The target was a DUF2887 domain-containing protein from Gongylonema pulchrum.

Target sequence: MEDLAEKIRKDTQSTTALTAQEKSALQKMEDIGKNSGLTVRQQVDQVKAIFNALSETEQQKIRDFLRSELPPRPSPPPQ

Starting antibody Fv, numbered sequentially along each chain: VH: EVQLVESGGGLVQPGGSLRLSCAASGFHIGRNLMHWVRQAPGKGLEWVASIFPIKSGKSYADSVKGRFTISADTSKNTAYLQMNSLRAEDTAVYYCARGEFVLSIGLYFGLDYWGQGTLVTVSS VL: DIQMTQSPSSLSASVGDRVTITCRASQSIGYDLAWYQQKPGKAPKLLIYSASSLESGVPSRFSGSRSGTDFTLTISSLQPEDFATYYCQQDFDGLLTFGQGTKVEIK

The predicted pose of the binder on its target:
Amino acid sequence: MEDLAEKIRKDTQSTTALTAQEKSALQKMEDIGKNSGLTVRQQVDQVKAIFNALSETEQQKIRDFLRSELPPRPSPPPQ
Amino acid sequence: EVQLVESGGGLVQPGGSLRLSCAASGFHIGRNLMHWVRQAPGKGLEWVASIFPIKSGKSYADSVKGRFTISADTSKNTAYLQMNSLRAEDTAVYYCARGEFVLSIGLYFGLDYWGQGTLVTVSS
Amino acid sequence: DIQMTQSPSSLSASVGDRVTITCRASQSIGYDLAWYQQKPGKAPKLLIYSASSLESGVPSRFSGSRSGTDFTLTISSLQPEDFATYYCQQDFDGLLTFGQGTKVEIK
């Protein structure tokens, strides 16, 4: 969690792919995700409230950004 | 390479107990959302329970609340499902699955890796 | 609670056919929907996540789409290995709910 979350935080600050409003929303969502005082359910509910208030275009840009931040997946296991 | 291996299934009487294990390799369970999903013979998939092992976030399906307990031992990289007060309708193949989860965002990327399943039969 | 209604429950098709499977959510779930393929005796396999994103290693003949609360899995040209049961699954509320499944059989 630490390595991926830190990478996403740093790249959110520096990316040119998101507007200031999109970055602000994503940073708030990242802060909720780091709050160890919340249950997983509470984190999901609060993050989704922020995300669902964005336009569909803004949502898609954030999804695309986050997709690019994930490590490459390992090869699928045989059958 | 990511693997999930379930164990602990078997034949048990109604009212009995079993503990299922899900041994994970190729990733750390502490950084992932882990799930139990079951499938009764000839039936569809039914979610049972989930755990996010850091801070012990847990959730359960209504059908198992109060009877089943999900847990994790990060030092053994293993998730568990303690099943008490078993009923005939709990008869199923029990799968362990991993949810890739961007924690800070709460976005769901599906259940990307599944174990082979372990059969639990509750019958007198 | 969120219910996922999948249709049809079964269908028969020939190799090369275009196949469409639908899931309807009982309330808005945004894009928090996944599609899985399951063959007899095997664990499910993730095909589509976030309603329309193709999982790595899944053939491009599979696609997913959303219109409001209606979600669609499409196989553009059915192959022999695609005869299986397909499930949708939501995770909007953290209580993973599966549709009842759609069995795709050879005609």
């Amino acid at each position: 969690m630490e390595d991926l979350a830190e990478k996403i935080r740093k790249d959110t600050q520096s990316t040119t792919a998101l507007t200031a409003q999109e970055k602000s929303a994503l940073q708030k969502m990242e802060d909720i995700g780091k709050n160890s005082g919340l249950t997983v359910r509470q984190q999901v509910d609060q993050v989704k409230a922020i995300f669902n208030a964005l336009s569909e275009t803004e949502q898609q840009k954030i999804r695309d950004f986050l997709r690019s931040e994930l490590p490459p997946r390992p090869s699928p296991p045989p059958q | 390479e990511v693997q999930l291996v379930e164990s602990g299934g078997g034949l048990v009487q109604p009212g009995g107990s079993l503990r299922l294990s899900c041994a994970a390799s190729g990733f750390h369970i502490g950084r992932n959302l882990m799930h139990w999903v079951r499938q009764a013979p000839g039936k569809g998939l039914e979610w049972v329970a989930s755990i996010f092992p850091i801070k012990s976030g847990k959730s359960y399906a209504d059908s198992v609340k109060g009877r089943f307990t999900i847990s994790a031992d990060t030092s053994k990289n293993t998730a568990y499902l303690q099943m008490n007060s078993l009923r005939a309708e709990d008869t199923a193949v029990y799968y362990c699955a991993r949810g890739e989860f961007v924690l800070s965002i709460g976005l769901y990327f599906g259940l990307d890796y599944w174990g082979q399943g372990t059969l639990v039969t509750v019958s007198s | 609670d969120i219910q996922m209604t999948q249709s049809p429950s079964s269908l028969s098709a020939s190799v090369g056919d275009r196949v469409t499977i639908t899931c309807r959510a009982s309330q808005s779930i945004g894009y928090d929907l996944a599609w899985y393929q399951q063959k007899p005796g095997k664990a499910p396999k993730l095909l589509i996540y976030s309603a329309s994103s193709l999982e790595s290693g899944v053939p491009s003949r599979f696609s997913g789409s959303r219109s409001g609360t209606d979600f669609t899995l499409t196989i553009s040209s059915l192959q022999p290995e695609d005869f299986a049961t397909y499930y949708c699954q939501q995770d909007f509320d953290g209580l993973l709910t599966f549709g009842q499944g759609t069995k795709v059989e050879i005609k």

All structures and binding effects described here came from computation rather than measurement.

## Round 1: H:109 and L:31

The binder received aspartate in place of both H:Phe109 and L:Tyr31 (H: and L: mark its heavy and light chains; target residues have no prefix). These sat in CDR-H3 and CDR-L1, with unknown contacts because the starting design could not be placed reliably on the target. Predicted binding was weaker. The variant had no dependable pose either, leaving the loss unexplained.

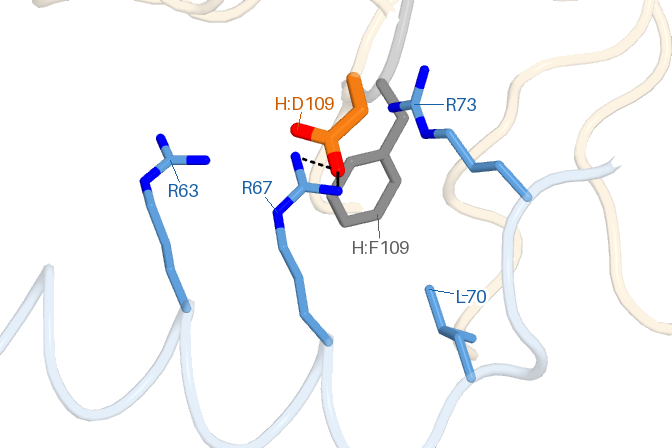
Aspartate in place of H:Phe109 near Arg67 and Leu70, with the old side chain gray, the new one orange and target residues blue. These views use one predicted model apiece and draw its polar contacts as dashes; the text follows the consensus of the predictions, so the two can differ.

## Round 2: H:105 and L:92

Valine went in place of H:Ile105 in CDR-H3, and tyrosine in place of L:Phe92 in CDR-L3, neither with known partners. Predicted binding stayed about the same. These conservative substitutions left the pose unresolved and were not kept.

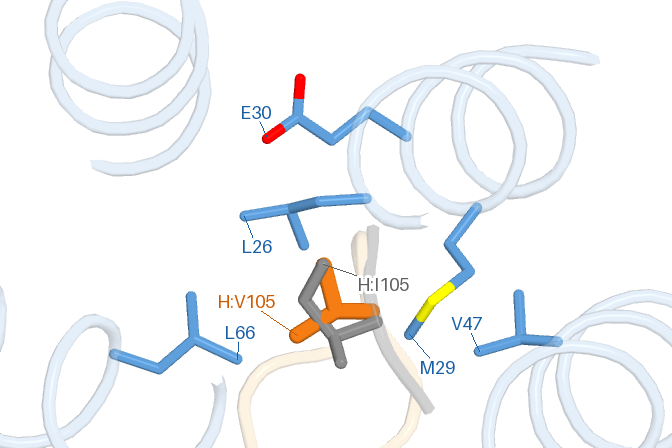
Valine in place of H:Ile105, with Leu26, Met29 and Leu66.

## Round 3: H:100 and L:93

Acidic residues with undefined contacts were removed from CDR-H3 and CDR-L3, with tryptophan in place of H:Glu100 and glutamine in place of L:Asp93. The result was weaker predicted binding. Losing negative charge may have mattered, but no reliable structure showed how.

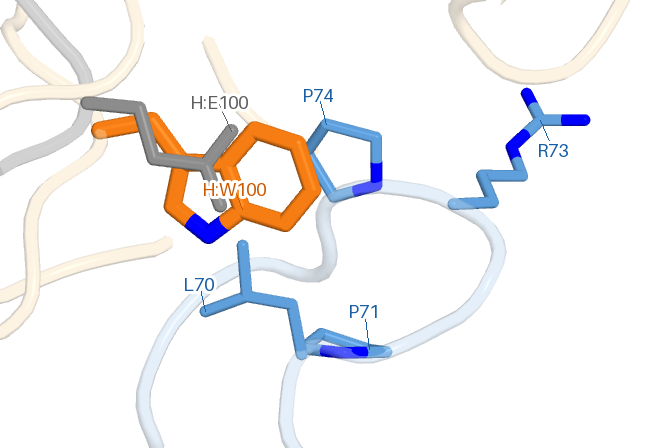
Tryptophan in place of H:Glu100, with Leu70 and Arg73.

## Round 4: H:112 and L:32

Still without known contacts, the starting design took glutamate in place of H:Asp112 in CDR-H3 and glutamine in place of L:Asp32 in CDR-L1. Binding was predicted to weaken. One acid had been lengthened and the other neutralized, and the uncertain pose could not distinguish their effects.

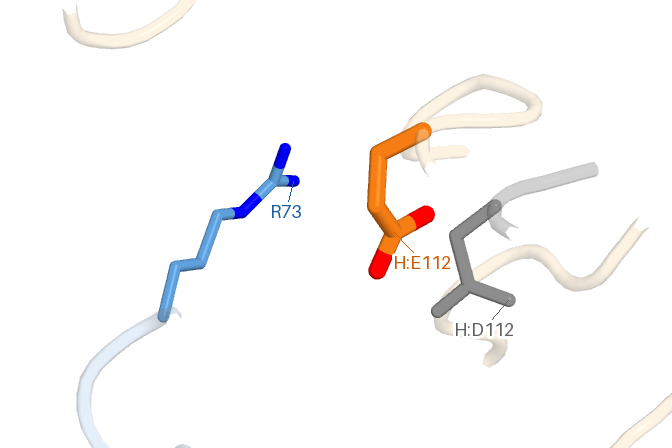
Glutamate in place of H:Asp112, with Arg73.

## Round 5: H:54 and H:103

This round put glutamate in place of H:Ile54 in CDR-H2 and isoleucine in place of H:Leu103 in CDR-H3, both in undetermined surroundings. Predicted binding hardly moved, and no clear binding mode emerged.

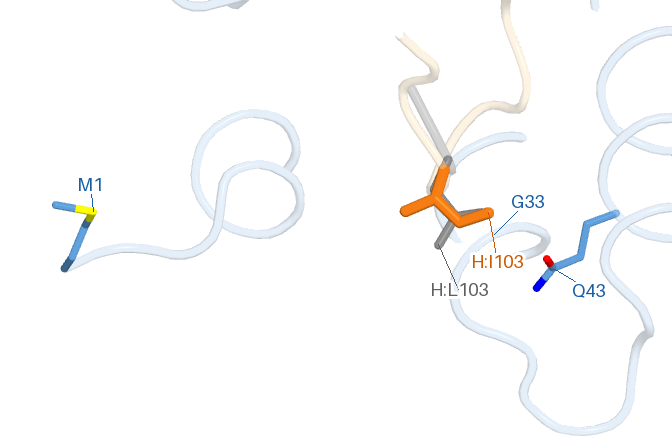
Isoleucine in place of H:Leu103, with Met1, Gly33 and Gln43.

## Round 6: H:31 and H:103

Histidine was tried in place of H:Arg31 in CDR-H1, with phenylalanine in place of H:Leu103; the original contacts were again unknown. Predicted binding was essentially unchanged. Placement remained uncertain, and the starting design was still the parent sequence, the best so far.

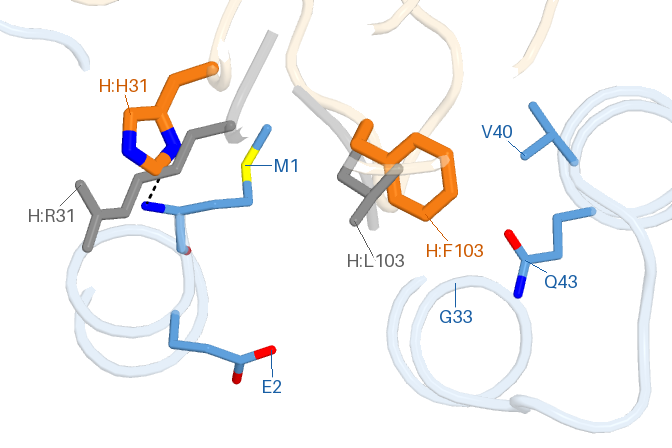
Histidine in place of H:Arg31 and phenylalanine in place of H:Leu103, with Met1, Glu2 and Val40.

## Round 7: H:106 and L:93

Phenylalanine went in place of H:Gly106 in CDR-H3, and threonine in place of L:Asp93, neither of which had assignable contacts. Predicted binding became stronger, and the variant became the parent sequence.

A credible pose now appeared. H:Phe106 lay against Gln43, Val44 and Val47 on a target helix, and its backbone hydrogen-bonded to Lys48, while L:Thr93 made no consistent contact. An aromatic ring covering nonpolar surface that glycine could not reach plausibly anchored the loop, although neither substitution was tested alone.

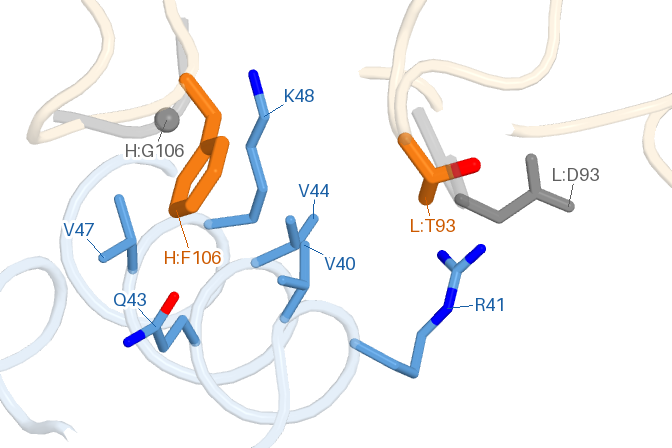
Phenylalanine in place of H:Gly106 and threonine in place of L:Asp93, with Gln43, Val44, Val47 and Lys48.

## Round 8: H:106 and H:109

Leucine was put in place of both H:Phe106, which covered Gln43, Val44 and Val47, and H:Phe109, which rested on Arg67 and Leu70. Predicted binding was far weaker, and the binder no longer had a well-defined position. Because leucine is also hydrophobic, the size or flat shape of at least one ring probably mattered.

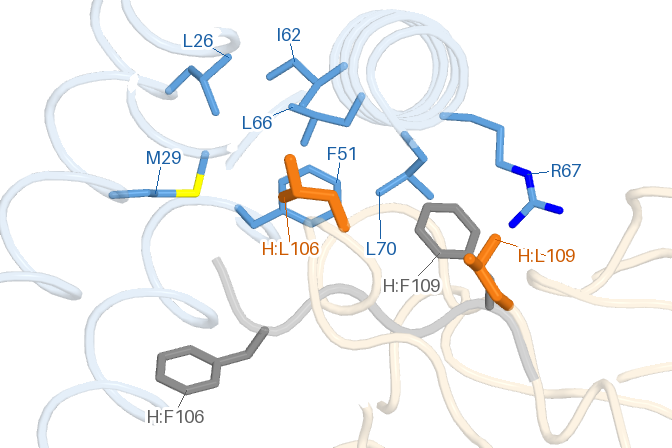
Leucine in place of H:Phe106 and H:Phe109, overlaid on the parent's pose with Met29, Phe51, Arg67 and Leu70.

## Round 9: H:52 and L:32

The substitutions were tryptophan in place of H:Phe52, a CDR-H2 residue without persistent contacts, and glutamate in place of L:Asp32, which formed a salt bridge with Lys48. Predicted binding held level, so neither was retained. H:Trp52 only grazed Val40, and L:Glu32 preserved the bridge, suggesting that either acid could reach Lys48. A new salt bridge from L:Arg66 to Glu56 brought no evident net benefit.

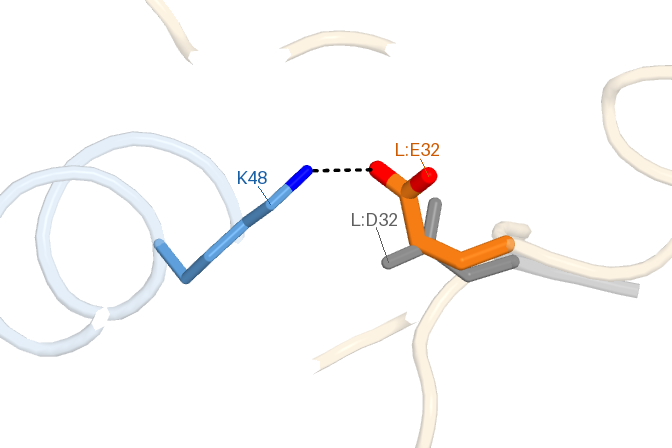
Glutamate in place of L:Asp32, with Lys48.

## Round 10: H:108 and L:31

Threonine went in place of H:Tyr108 in CDR-H3, and glycine in place of L:Tyr31. The former tyrosine had no stable partner, whereas the latter hydrogen-bonded to Glu56 and leaned on Glu56 and Arg63. The pair gave stronger predicted binding and was carried forward.

Both new residues brushed Arg63, and L:Gly31 also skimmed Gln59. Elsewhere, H:Leu107 reached Phe51, the H:Phe109 backbone hydrogen-bonded to Arg73, and H:Val2 paired backbone to backbone with Ser75. Removing bulk may have let the binder settle closer, outweighing the lost tyrosine contacts.

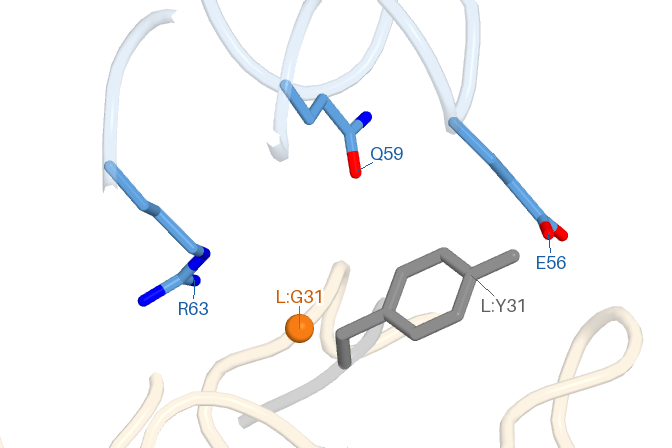
Glycine in place of L:Tyr31, with Glu56, Gln59 and Arg63.

## Round 11: H:105 and H:109

Lysine was introduced in place of H:Ile105, which sat among Leu26, Met29 and Leu66, and tryptophan in place of H:Phe109, which lay across Leu66, Arg67 and Leu70. Predicted binding weakened.

H:Trp109 kept the old contacts, but H:Lys105 found no lasting partner. H:Phe106 lost its hold on Gln43, Val44 and Lys48, although H:Phe101 and H:Leu103 gained packing. A charge facing the nonpolar patch may have displaced the loop, though tryptophan could have contributed.

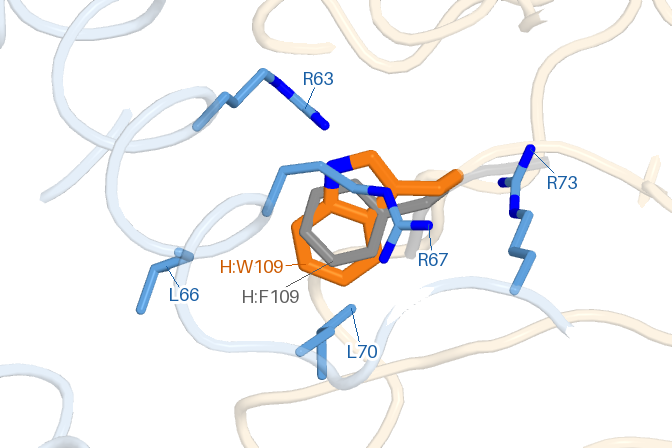
Tryptophan in place of H:Phe109, with Leu66, Arg67 and Leu70.

## Round 12: H:105 and H:107

CDR-H3 received threonine in place of H:Ile105, which touched Leu26, Met29 and Leu66, and isoleucine in place of H:Leu107, which touched Phe51 and Arg63. Binding was predicted to be stronger, and both entered the parent sequence.

H:Thr105 gave up only Leu26, while H:Ile107 added Met29 and Leu66 to the leucine's partners. The smaller residue may have made room for its reshaped neighbor to share the hydrophobic surface between the helices.

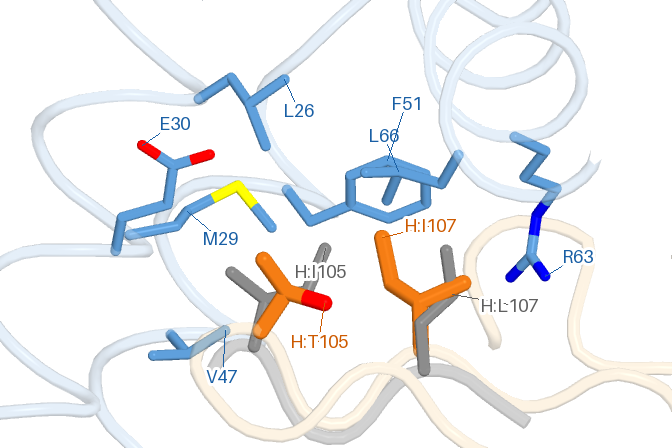
Threonine in place of H:Ile105 and isoleucine in place of H:Leu107, with Met29, Phe51 and Leu66.

## Round 13: H:112 and L:92

Tyrosine went in place of H:Asp112, a salt-bridge partner of Arg73, and proline in place of L:Phe92, which contacted Lys48 and Asn52. Predicted binding was little changed, and the parent sequence stood.

H:Tyr112 lay against Arg73 and Pro76, while L:Pro92 scarcely reached Lys48. The bridge from H:Glu100 to Arg67 disappeared, as did light-chain hydrogen bonds to Asn52 and Arg63. New aromatic packing may have offset these polar losses.

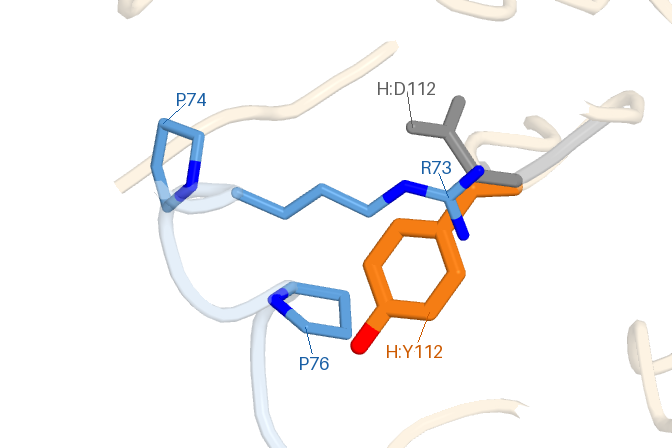
Tyrosine in place of H:Asp112, with Arg73, Pro74 and Pro76.

## Round 14: H:100 and H:103

Aspartate was put in place of H:Glu100, which bridged to Arg67 and Arg73 and touched Leu70, and glutamate in place of H:Leu103, which had no regular contact. Stronger predicted binding made this the new parent sequence.

H:Asp100 kept the salt bridges but left Leu70, and H:Glu103 remained unengaged. Packing appeared between H:Glu1 and Pro78, H:Arg98 and Pro74, and H:Phe106 and Val40, while H:Lys55 lost a hydrogen bond to Gln43. The shorter acid may have drawn the target's tail closer, or a polar residue may have better suited H:103.

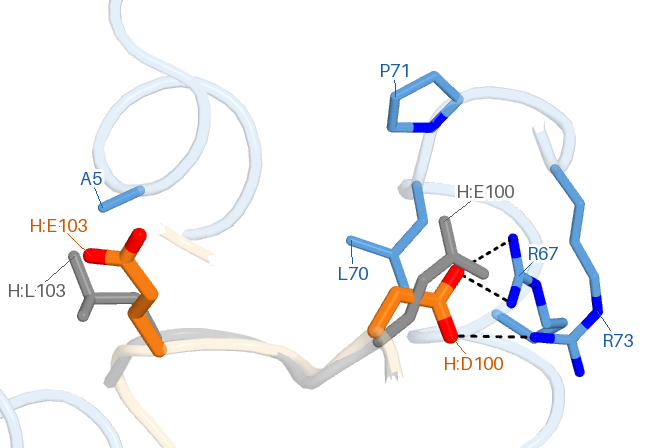
Aspartate in place of H:Glu100 and glutamate in place of H:Leu103, with Arg67, Leu70 and Arg73.

## Round 15: H:101 and H:105

Larger side chains were tried in CDR-H3: tryptophan in place of H:Phe101, at the edge of Leu70, and methionine in place of H:Thr105, against Met29 and Leu66. No appreciable change in predicted binding followed, and neither was adopted.

H:Trp101 remained peripheral. H:Met105 added Leu26 and Glu30, but H:Ser104 lost Glu30 and H:Ile107 lost Arg63, suggesting that packing was merely redistributed.

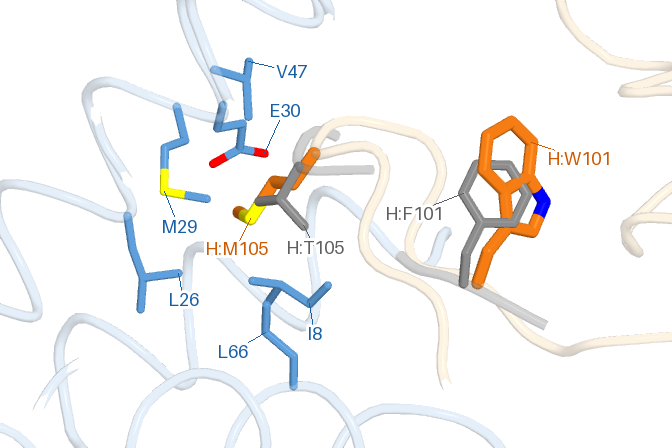
Tryptophan in place of H:Phe101 and methionine in place of H:Thr105, with Leu26, Met29 and Glu30.

## Round 16: H:105 and H:106

Serine went in place of H:Thr105, which met Met29 and Leu66, and alanine in place of H:Phe106, which covered Val40, Gln43 and Val44. Predicted binding came out weaker.

H:Ser105 made only glancing contacts, and H:Ala106 retained just the backbone hydrogen bond to Lys48. H:Ile107 also lost Met29, Arg63 and Leu66, so these neighboring side chains probably supported one another's packing.

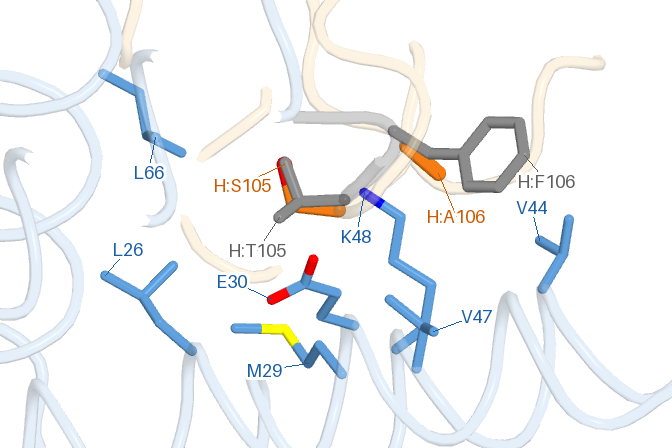
Serine in place of H:Thr105 and alanine in place of H:Phe106, with Met29, Val44 and Lys48.

## Round 17: H:109 and L:50

Methionine was tried in place of H:Phe109, which spanned Leu66, Arg67 and Leu70, with glycine in place of L:Ser50, a CDR-L2 residue lightly touching Gln60 and Arg63. The variant was predicted to bind more weakly.

Both positions kept their partners, so local contacts did not explain the decline. Farther away, H:Glu1 left Pro78 and L:Phe92 lost its backbone hydrogen bond to Lys48, while H:Lys55 gained hydrogen bonds to Gly33 and Gln43.

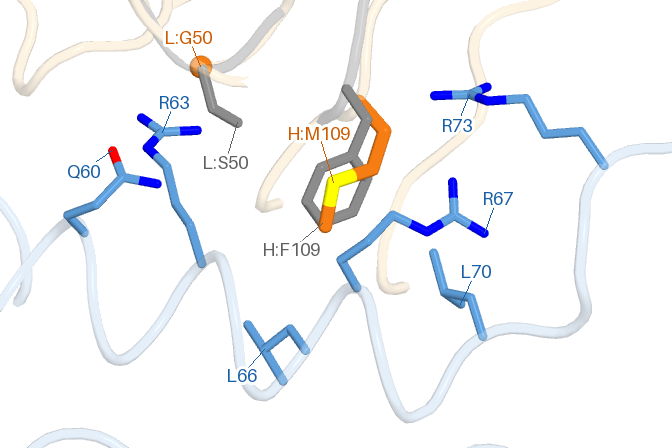
Methionine in place of H:Phe109 and glycine in place of L:Ser50, with Gln60, Arg63, Arg67 and Leu70.

## The resulting design

The round 14 design was the best overall, with far stronger predicted binding than the start and a confidently modelled interface. It carried H:Asp100, H:Glu103, H:Thr105, H:Phe106, H:Ile107, H:Thr108, L:Gly31 and L:Thr93.

Final sequence: VH: EVQLVESGGGLVQPGGSLRLSCAASGFHIGRNLMHWVRQAPGKGLEWVASIFPIKSGKSYADSVKGRFTISADTSKNTAYLQMNSLRAEDTAVYYCARGDFVESTFITFGLDYWGQGTLVTVSS VL: DIQMTQSPSSLSASVGDRVTITCRASQSIGGDLAWYQQKPGKAPKLLIYSASSLESGVPSRFSGSRSGTDFTLTISSLQPEDFATYYCQQDFTGLLTFGQGTKVEIK

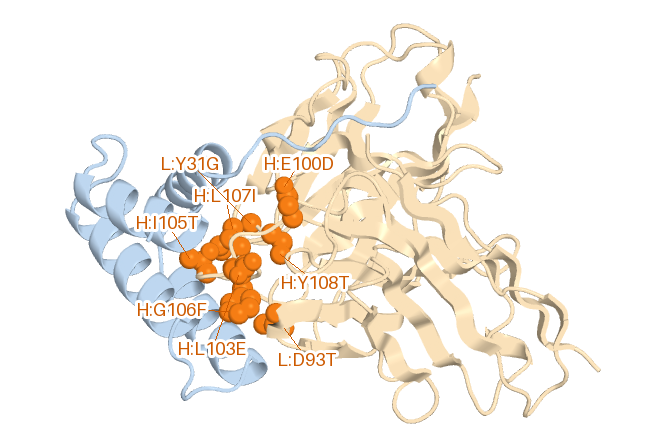
The whole final complex, with the target pale blue, the binder pale orange and side chains differing from the start as orange spheres.

## What the predictions favored

Because substitutions came in pairs, preferences at single positions remained inferences. The predictions favored a CDR-H3 that covered the target's nonpolar helical surface: phenylalanine at H:106 against Val40 and Val44, isoleucine at H:107 among Met29, Phe51 and Leu66, and phenylalanine at H:109 over Leu66, Arg67 and Leu70. H:105 suited an uncharged residue large enough to pack, such as threonine or methionine.

Around that core, acids met the target's basic residues. H:Asp100 paired with Arg67 and Arg73, L:Asp32 with Lys48 and Arg63, and L:Glu55 and H:Asp112 with Arg73, although tyrosine appeared tolerable at H:112. Small residues were favored at H:108 and L:31 beside Arg63, and the heavy chain's N terminus and H:Tyr113 lined the proline-rich tail.

The predictions disfavored variants that replaced the phenylalanine at H:106 or H:109, put lysine or serine at H:105, or removed the acid at H:100 or L:32, the last two tested only before a pose emerged. Extra bulk at peripheral H:52 and H:101 brought no predicted gain.